# Designing a minibinder against a clam perlucin-like protein

The surface this binder covers lies on a perlucin-like protein from Mya arenaria. It consists of one face of a helix and the neighboring loops, where acidic side chains surround a patch of tyrosine and leucine. The binder is a 70-residue miniprotein with two helices.

Target sequence: MELTDVKHCKPGWTMFGDSCYLFGDTDMTFYSALEYCEGLDATLVHINTTDENLFLKTELMQKPNSPKHWIGMTDEAEEGTWTYLDGVNVSFTHWGTSQPNNGQASNCGAFWASFDYMWVDESCTRTFKAICEGGAIFTC

Starting binder sequence: QLSKRSRFRRRRFRRRVLRRLFRRALRRHAASSSSSDDDGDDDDSRDRVLRAAFREFQRLMKREYEREQQ

Computed backbone of the complex, before any changes:
């Protein structure tokens, strides 16, 4: 007999693939946004594929008052080397033209609505909304 | 390299470590500012504390990754 997996997300979270996403409504610094997502048993979003990036862009287009959202990646540990929060090097990218501009004050990654939701680097002390990502919940 | 089951367990472990580091850092921060009621400066101090805790987390995870390559 084959076990049937049913996956779902908590109320208020949106499913894509094997992940659940929460689009936060509060502007926070990068590390406060990370702490917020970790408190919800999630982390700041990691974007590994073109399809995931398109999903997120489509969702963000429905929120026109939110100019920028954090992506869970930094180059603070090693200048110019972008890593996700679990320490894995970023391989898929969607940087805007001339981005990242790795000045010493711009070590965190973000979506920018006015830049066609492409990625930009920003100071980690600026305040933007979180996108939290956790695994989908499976029931047998 | 890693089994699907090992990856799920590893992610759960990493989240526990990070949450513990954040909680410790925030508890220490609260204790050192016990007599102050100037709330305007707490956000910057809190951010520095969380940033430092995350950097410690990255160092621990880098050591774990290197150990697994052996």
């Amino acid at each position: 007999m084959e076990l049937t997996d049913v996956k779902h997300c908590k109320p208020g979270w949106t499913m894509f693939g094997d992940s659940c996403y929460l689009f936060g409504d509060t502007d926070m610094t990068f590390y406060s946004a990370l702490e917020y997502c970790e408190g919800l048993d999630a982390t700041l979003v990691h974007i590994n594929t073109t399809d995931e990036n398109l999903f997120l862009k489509t969702e963000l287009m429905q929120k026109p008052n939110s100019p920028k959202h954090w992506i869970g990646m930094t180059d603070e540990a090693e200048e110019g080397t972008w890593t996700y929060l679990d320490g894995v090097n970023v391989s898929f990218t969607h940087w805007g033209t001339s981005q990242p501009n790795n000045g010493q004050a711009s070590n965190c990654g973000a979506f920018w609505a006015s830049f066609d939701y492409m990625w930009v680097d920003e100071s980690c002390t600026r305040t933007f909304k979180a996108i939290c990502e956790g695994g989908a919940i499976f029931t047998c | 390299q890693l089994s699907k089951r090992s990856r799920f367990r590893r992610r759960r472990f990493r989240r526990r470590v990070l949450r513990r580091l954040f909680r410790r850092a925030l508890r220490r921060h609260a204790a050192s500012s016990s007599s102050s009621d100037d709330d305007g400066d707490d956000d910057d101090s809190r951010d520095r504390v969380l940033r430092a805790a995350f950097r410690e987390f990255q160092r621990l995870m880098k050591r774990e990754y290197e150990r697994e390559q052996q």

Every structure here is computed, and every effect on binding comes from a prediction model's assessment of the interface, with nothing measured.

At the start, the binder's first helix lies across target L34, E38 and D41, and its second across Y31, E35, E76 and L85. Each design makes substitutions in the running best, initially the starting binder, and is compared with it.

1. What do R15A, L18F, R19K and L26V do in the first helix? Both arginines form salt bridges with target D41, L18 rests on target L34 and E38, and L26 grazes target E35. The set is predicted to be very harmful, and no reliable binding pose emerges. Alanine cannot pair with D41 and phenylalanine may crowd its site, but the causes cannot be separated.

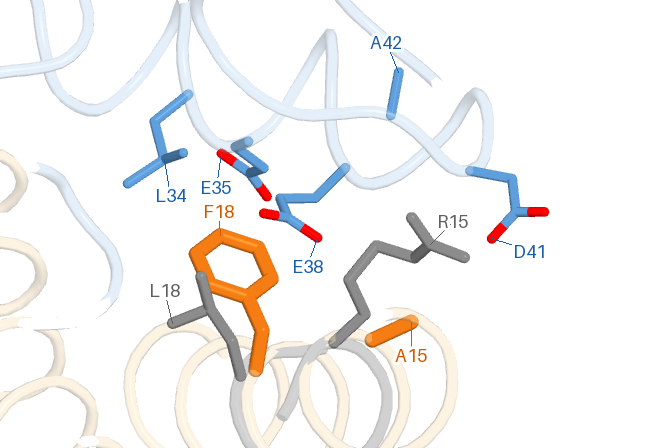
L18F and R15A near target L34, E38 and D41, with old side chains in gray, new ones in orange and target residues in blue. Throughout, dashed lines are the polar contacts of just the one model drawn; a bond that most other predictions lack is treated as absent in the text.

2. How does the binder respond to R19H and F22Y? R19 lies against target E38 and pairs with D41, while F22 covers target L34 and E35. A large drop in affinity is expected, with the binder no longer confidently placed. Histidine is shorter and mostly neutral, and tyrosine brings a hydroxyl to a packed site. Either might contribute.

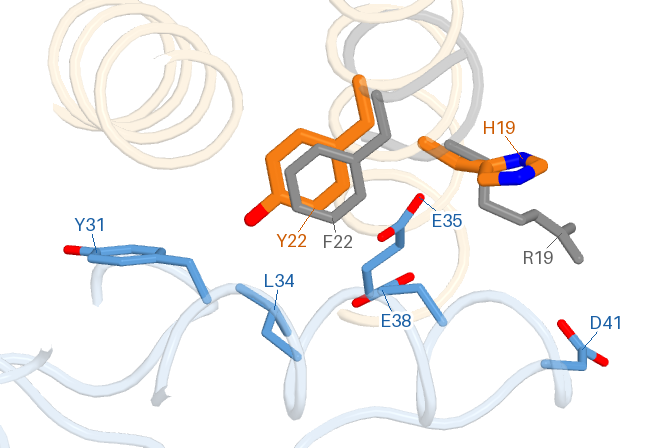
F22Y and R19H beside target L34, E35, E38 and D41.

3. What comes of F8R in the first helix and E64V in the second? Neither old residue touches the target consistently. The pair is predicted to be helpful and enters the running best. R8 only brushes target F138 and V64 makes no lasting contact, so the contacts do not explain the gain. Added positive charge may suit this acidic surface.

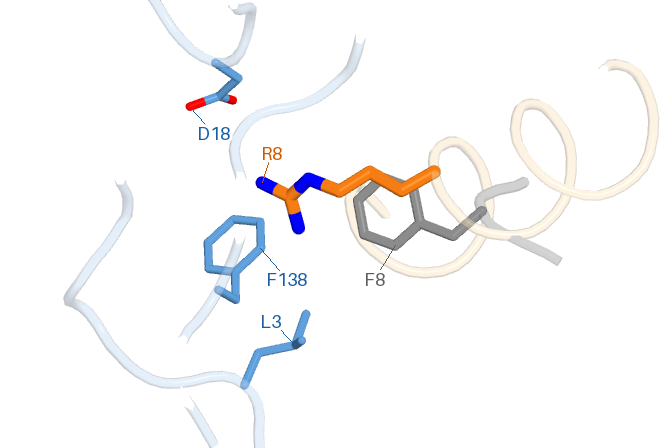
F8R with target L3, D18 and F138.

4. What follows from K4R and Q58V? K4, in the first helix, pairs with target D18, and Q58, in the second, skims target T74, A77 and T83. These substitutions are expected to reduce affinity and are dropped. R4 keeps the salt bridge while V58 grazes only A77, changes too small to give a clear reason.

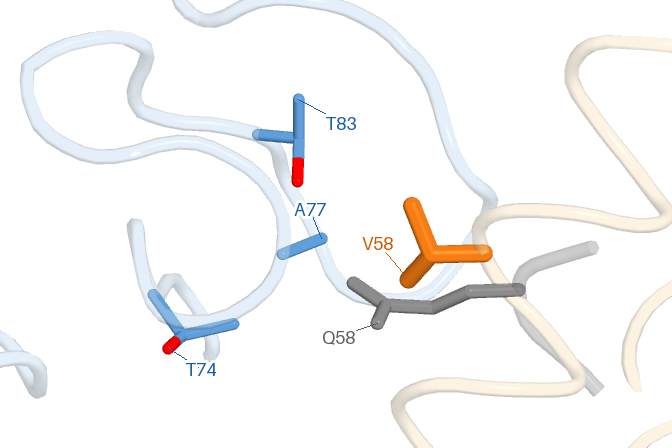
Q58V with target T74, A77 and T83.

5. How do R8Y, L18Y, F22M and M61I fare together? R8 brushes target F138, L18 and F22 both sit against target L34 and E38, and M61 has no regular partner. The prediction is that they are very harmful, leaving no dependable pose. A bulky ring at 18 and the loss of a ring at 22 could each upset the packing.

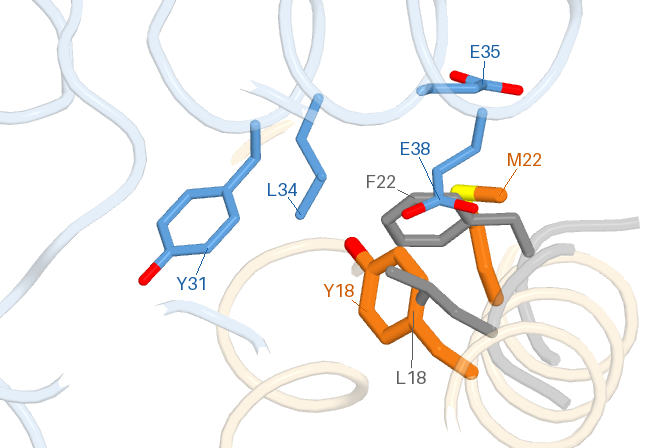
L18Y and F22M near target Y31, L34, E35 and E38.

6. What about R15L, R46I, L50F and Y65K? R15 pairs with target D41. In the second helix, R46 pairs with target E35, L50 lies on target Y31 and E35, and Y65 has no stable contact. Affinity is expected to fall sharply, and the model cannot settle on a pose. Nonpolar side chains cannot replace the arginines' salt bridges, which is one plausible cause.

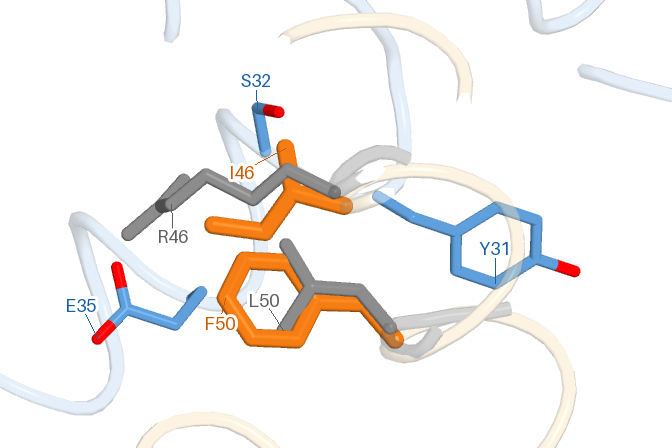
L50F and R46I by target Y31, S32 and E35.

7. What happens when K4R and Q58V are joined by L18Q and F57V? K4 pairs with target D18, L18 rests on target L34 and E38, F57 grazes target L85, and Q58 skims the loop around target A77. This design is expected to enhance affinity and becomes the running best.

The binder shifts. Q18 hydrogen-bonds to target E38, T43 and the D86 backbone, and both valines settle on L85. R4 loses its partner, but R8 reaches target D5, and R15 reaches target S19 and E133. Glutamine's amide probably suits this polar spot, though no substitution earns the credit alone.

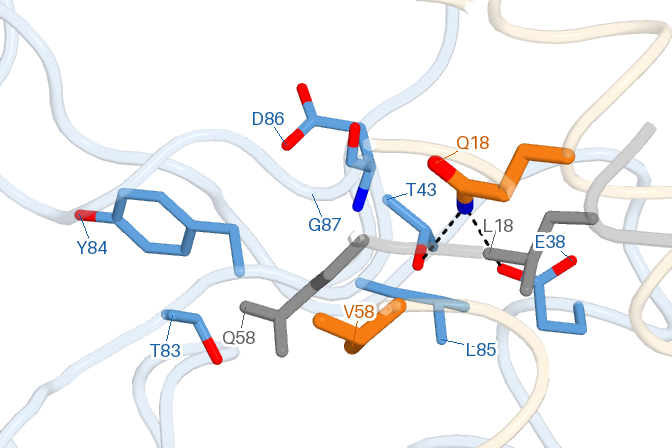
L18Q and Q58V near target E38, T43, L85 and D86, with the old binder laid onto the new pose.

8. What is the effect of R19H with F54V? R19 pairs with target D41, and F54, in the second helix, spans target F30, Y31, L34, T74 and L85. The pair is predicted to be harmless, with no clear gain, so the running best stays. V54 touches only Y31, and R8 loses target D5. However, H19 hydrogen-bonds to target E38 and D47 to target S32, which may compensate.

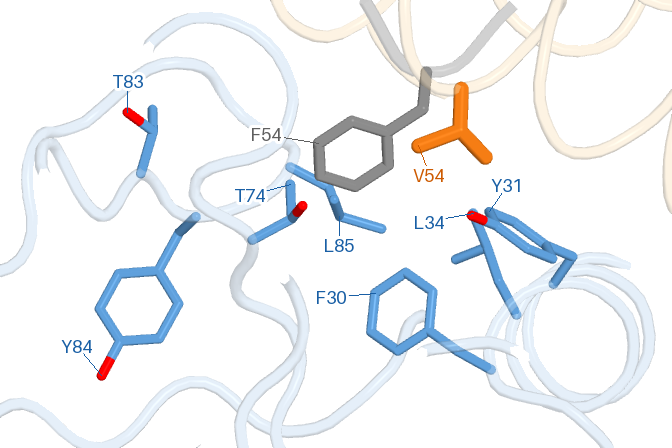
F54V among target F30, Y31, L34, T74 and L85.

9. Where do L26Y and R51P lead? L26 grazes target E35, while R51 lies against target Y31 and E76. They are predicted to be severely harmful, and no trustworthy pose remains. Proline lacks the backbone NH that a helix needs, so it may distort the second helix as well as removing arginine's contacts.

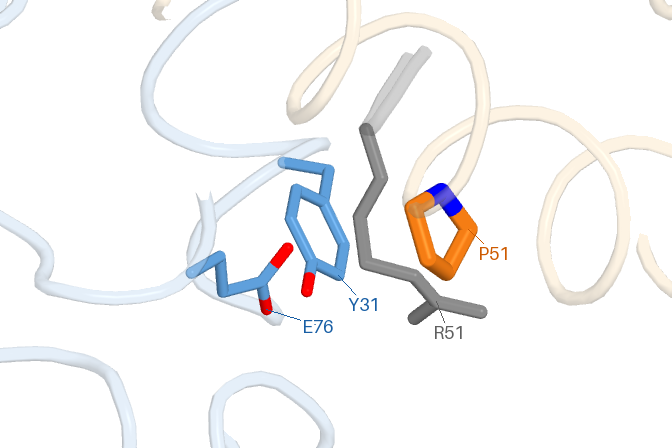
R51P with target Y31 and E76.

10. What do R8L, R11Y, Q18Y and R19V make of the first helix? R8 pairs with target D5 and D18, R11 with D18 and R19 with D41, while Q18 bonds to target E38, T43 and D86. A steep reduction in affinity is expected, and the binder's placement becomes uncertain. Stripping so much positive charge from a helix that faces acids is a likely cause.

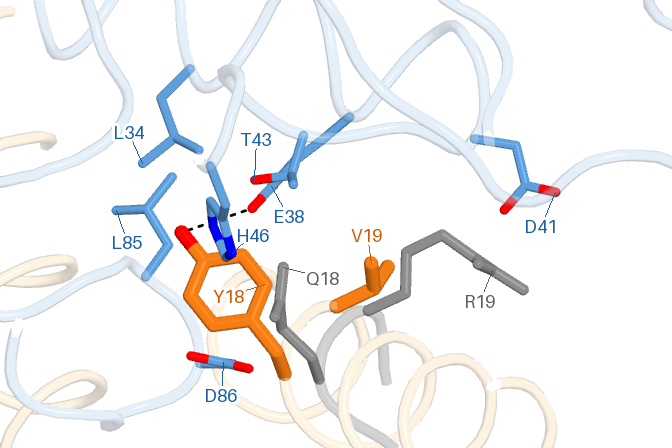
Q18Y and R19V near target E38, D41, T43 and D86.

11. How do F54S and K62T perform? F54 covers the patch around target Y31 and L85, and K62, farther along the second helix, rests on target G87. The design is predicted to be harmful. S54 retains only Y31, T62 hardly reaches G87, and V57 leaves L85. Polar serine may suit this greasy patch less than valine did in design 8, though the accompanying substitutions differ.

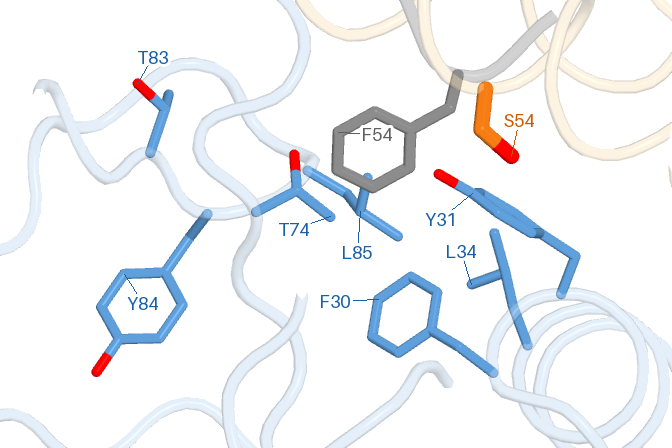
F54S among target F30, Y31, L34, T74 and L85.

12. What results from Q18K and F22Y? Q18 bonds to target E38, T43 and the D86 backbone, and F22 lies on target L34 and E38. Affinity is expected to decline. K18 forms a salt bridge with E38 and keeps T43 but loses D86, while Y22 leaves L34. The new charge pair apparently does not make up for the lost fit.

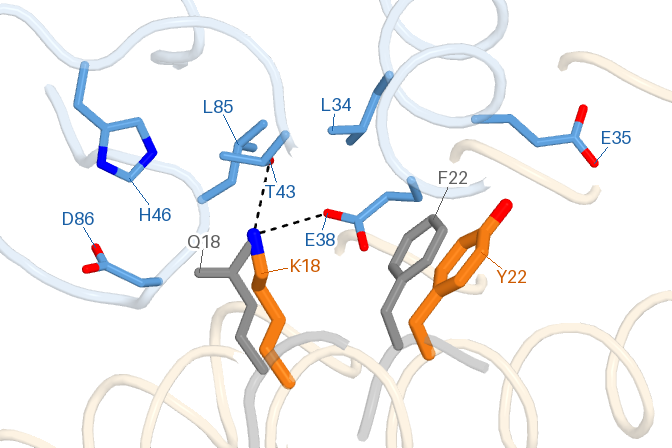
Q18K and F22Y near target L34, E38, T43 and D86.

13. And Q18R with R55L? Q18 has the same hydrogen bonds, and R55, in the second helix, just reaches target E76. This pair is predicted to be harmful. R18 pairs with target E38, and L55 rests on target E76 and A77. The hydrogen bonds to T43 and D86 vanish, however, as do R15's links to target S19 and E133. A longer side chain at 18 may displace the first helix.

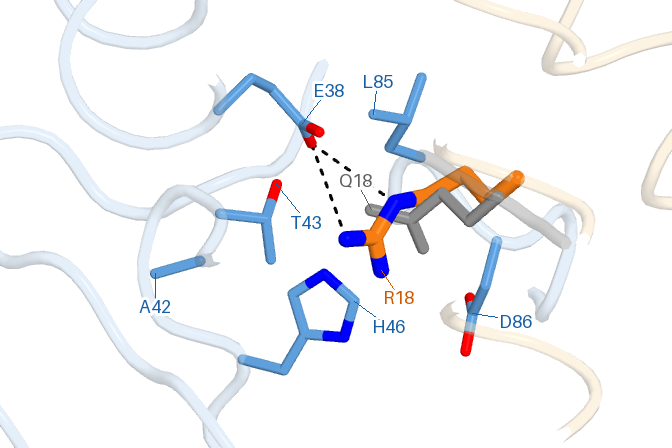
Q18R with target E38, T43, L85 and D86.

14. What do R11K and V58L bring? R11 pairs with target D18, and V58 sits on target L85. They are expected to reduce affinity. L58 adds contact with target A77, but K11 misses D18, and R8 loses target D5 and F138. Lysine keeps the charge yet may lack the reach needed here.

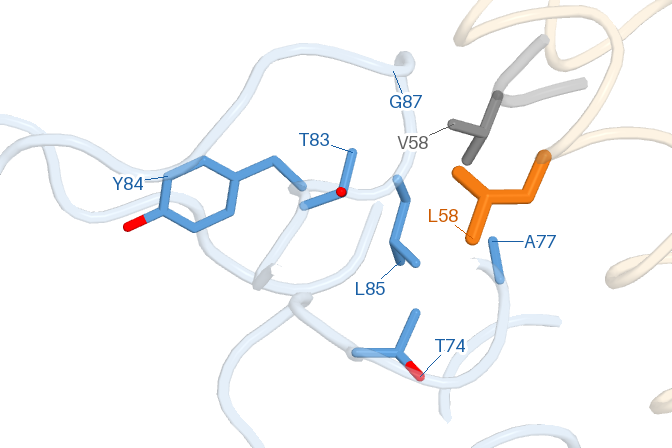
V58L with target A77, T83 and L85.

15. How does R8Y with K62L turn out? R8 pairs with target D5 and D18 and leans on F138, while K62 touches target G87. The predicted effect is strongly harmful. Y8 lies on D18 and F138 and bonds to the target's A136 backbone, and L62 adds target T83. The extra contacts seem a poor exchange for R8's salt bridges and the positive charge at both positions.

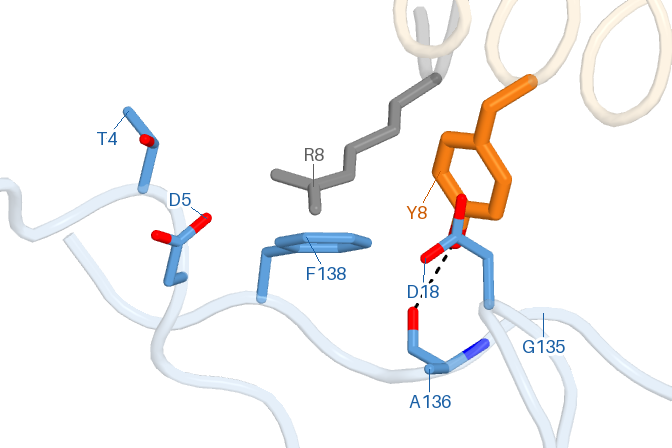
R8Y near target D5, D18, A136 and F138.

16. What follows Q1W and R51D? Q1, at the binder's tip, has no lasting contact, and R51 lies on target Y31 and E76. A large loss of affinity is expected. W1 finds no partner, D51 hydrogen-bonds to Y31 but leaves E76, and the binder shifts, breaking Q18's bond to target T43. Repulsion between aspartate and E76 is a plausible reason.

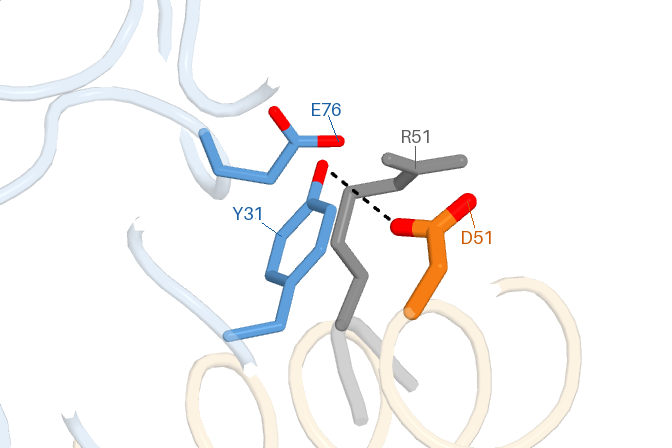
R51D with target Y31 and E76.

17. What about R8K and L50F? R8 engages target D5, D18 and F138, and L50 sits on target Y31 and E35. Together they are predicted to be very harmful. K8 keeps only D18, F50 has leucine's partners, and Q18 loses its bond to target T43. Shorter reach at 8 or extra bulk at 50 may matter, but the contacts do not fully explain so large a loss.

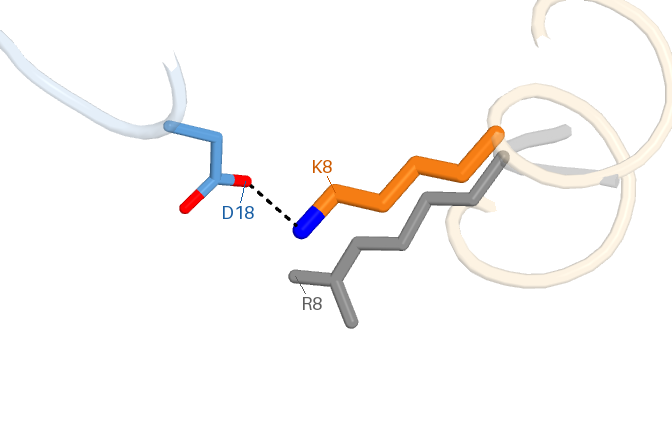
R8K with target D18, the old binder laid onto the new pose.

18. What do D47E and V57T do in the second helix? D47 hydrogen-bonds to target T29 and touches Y31, and V57 rests on target L85. The pair is expected to enhance affinity and is carried forward. E47 bonds to both T29 and S32 of the target, probably thanks to its extra length, while the similarly shaped T57 stays on L85. F22 also gains L85, and R23 bonds to the target's E38 backbone. The separate contributions are unknown.

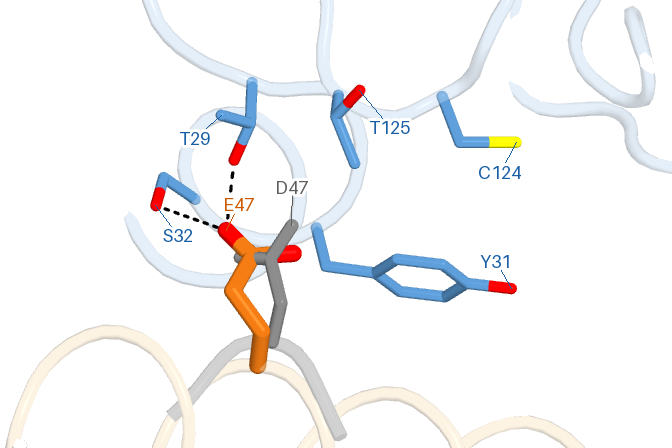
D47E with target T29, Y31 and S32.

Design 18 is the overall best, with a confidently modelled interface and a predicted affinity far above that of the start. It carries K4R, F8R, L18Q, D47E, F57T, Q58V and E64V.

Final binder sequence: QLSRRSRRRRRRFRRRVQRRLFRRALRRHAASSSSSDDDGDDDDSRERVLRAAFRETVRLMKRVYEREQQ

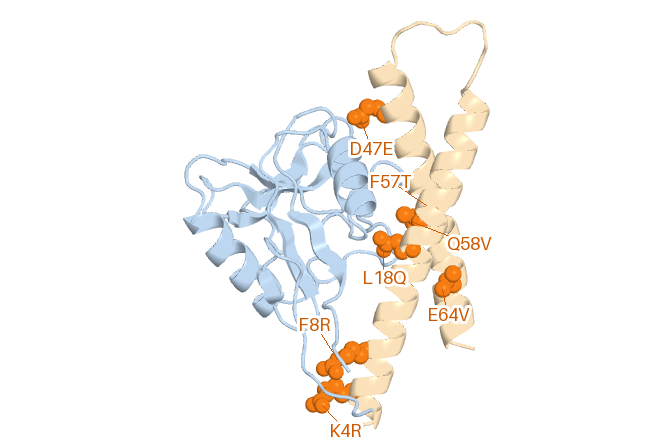
The final complex, with the target in pale blue, the binder in pale orange and side chains that differ from the start as orange spheres.

So what does this target want from a binder? The predictions favor arginines facing its acids: binder positions 8 and 11 toward D5 and D18, 15 toward E133, 19 and 23 toward D41, 46 toward E35, and 51 toward E76. They favor glutamine at 18 for hydrogen bonds to target E38, T43 and D86, and glutamate at 47 for target T29 and S32. Binder F22, L50 and F54 cover the patch around target Y31, L34 and L85, with compact side chains at 57 and 58 against L85. Histidine at 19 and valine at 54 appear tolerated together.

The predictions discourage replacing arginine at 8 or 11, even with lysine, and placing aromatic or positively charged residues at 18. They also weigh against tyrosine at 22, phenylalanine at 50, proline or aspartate at 51, and serine at 54. Each of these preferences rests on substitutions made in combination.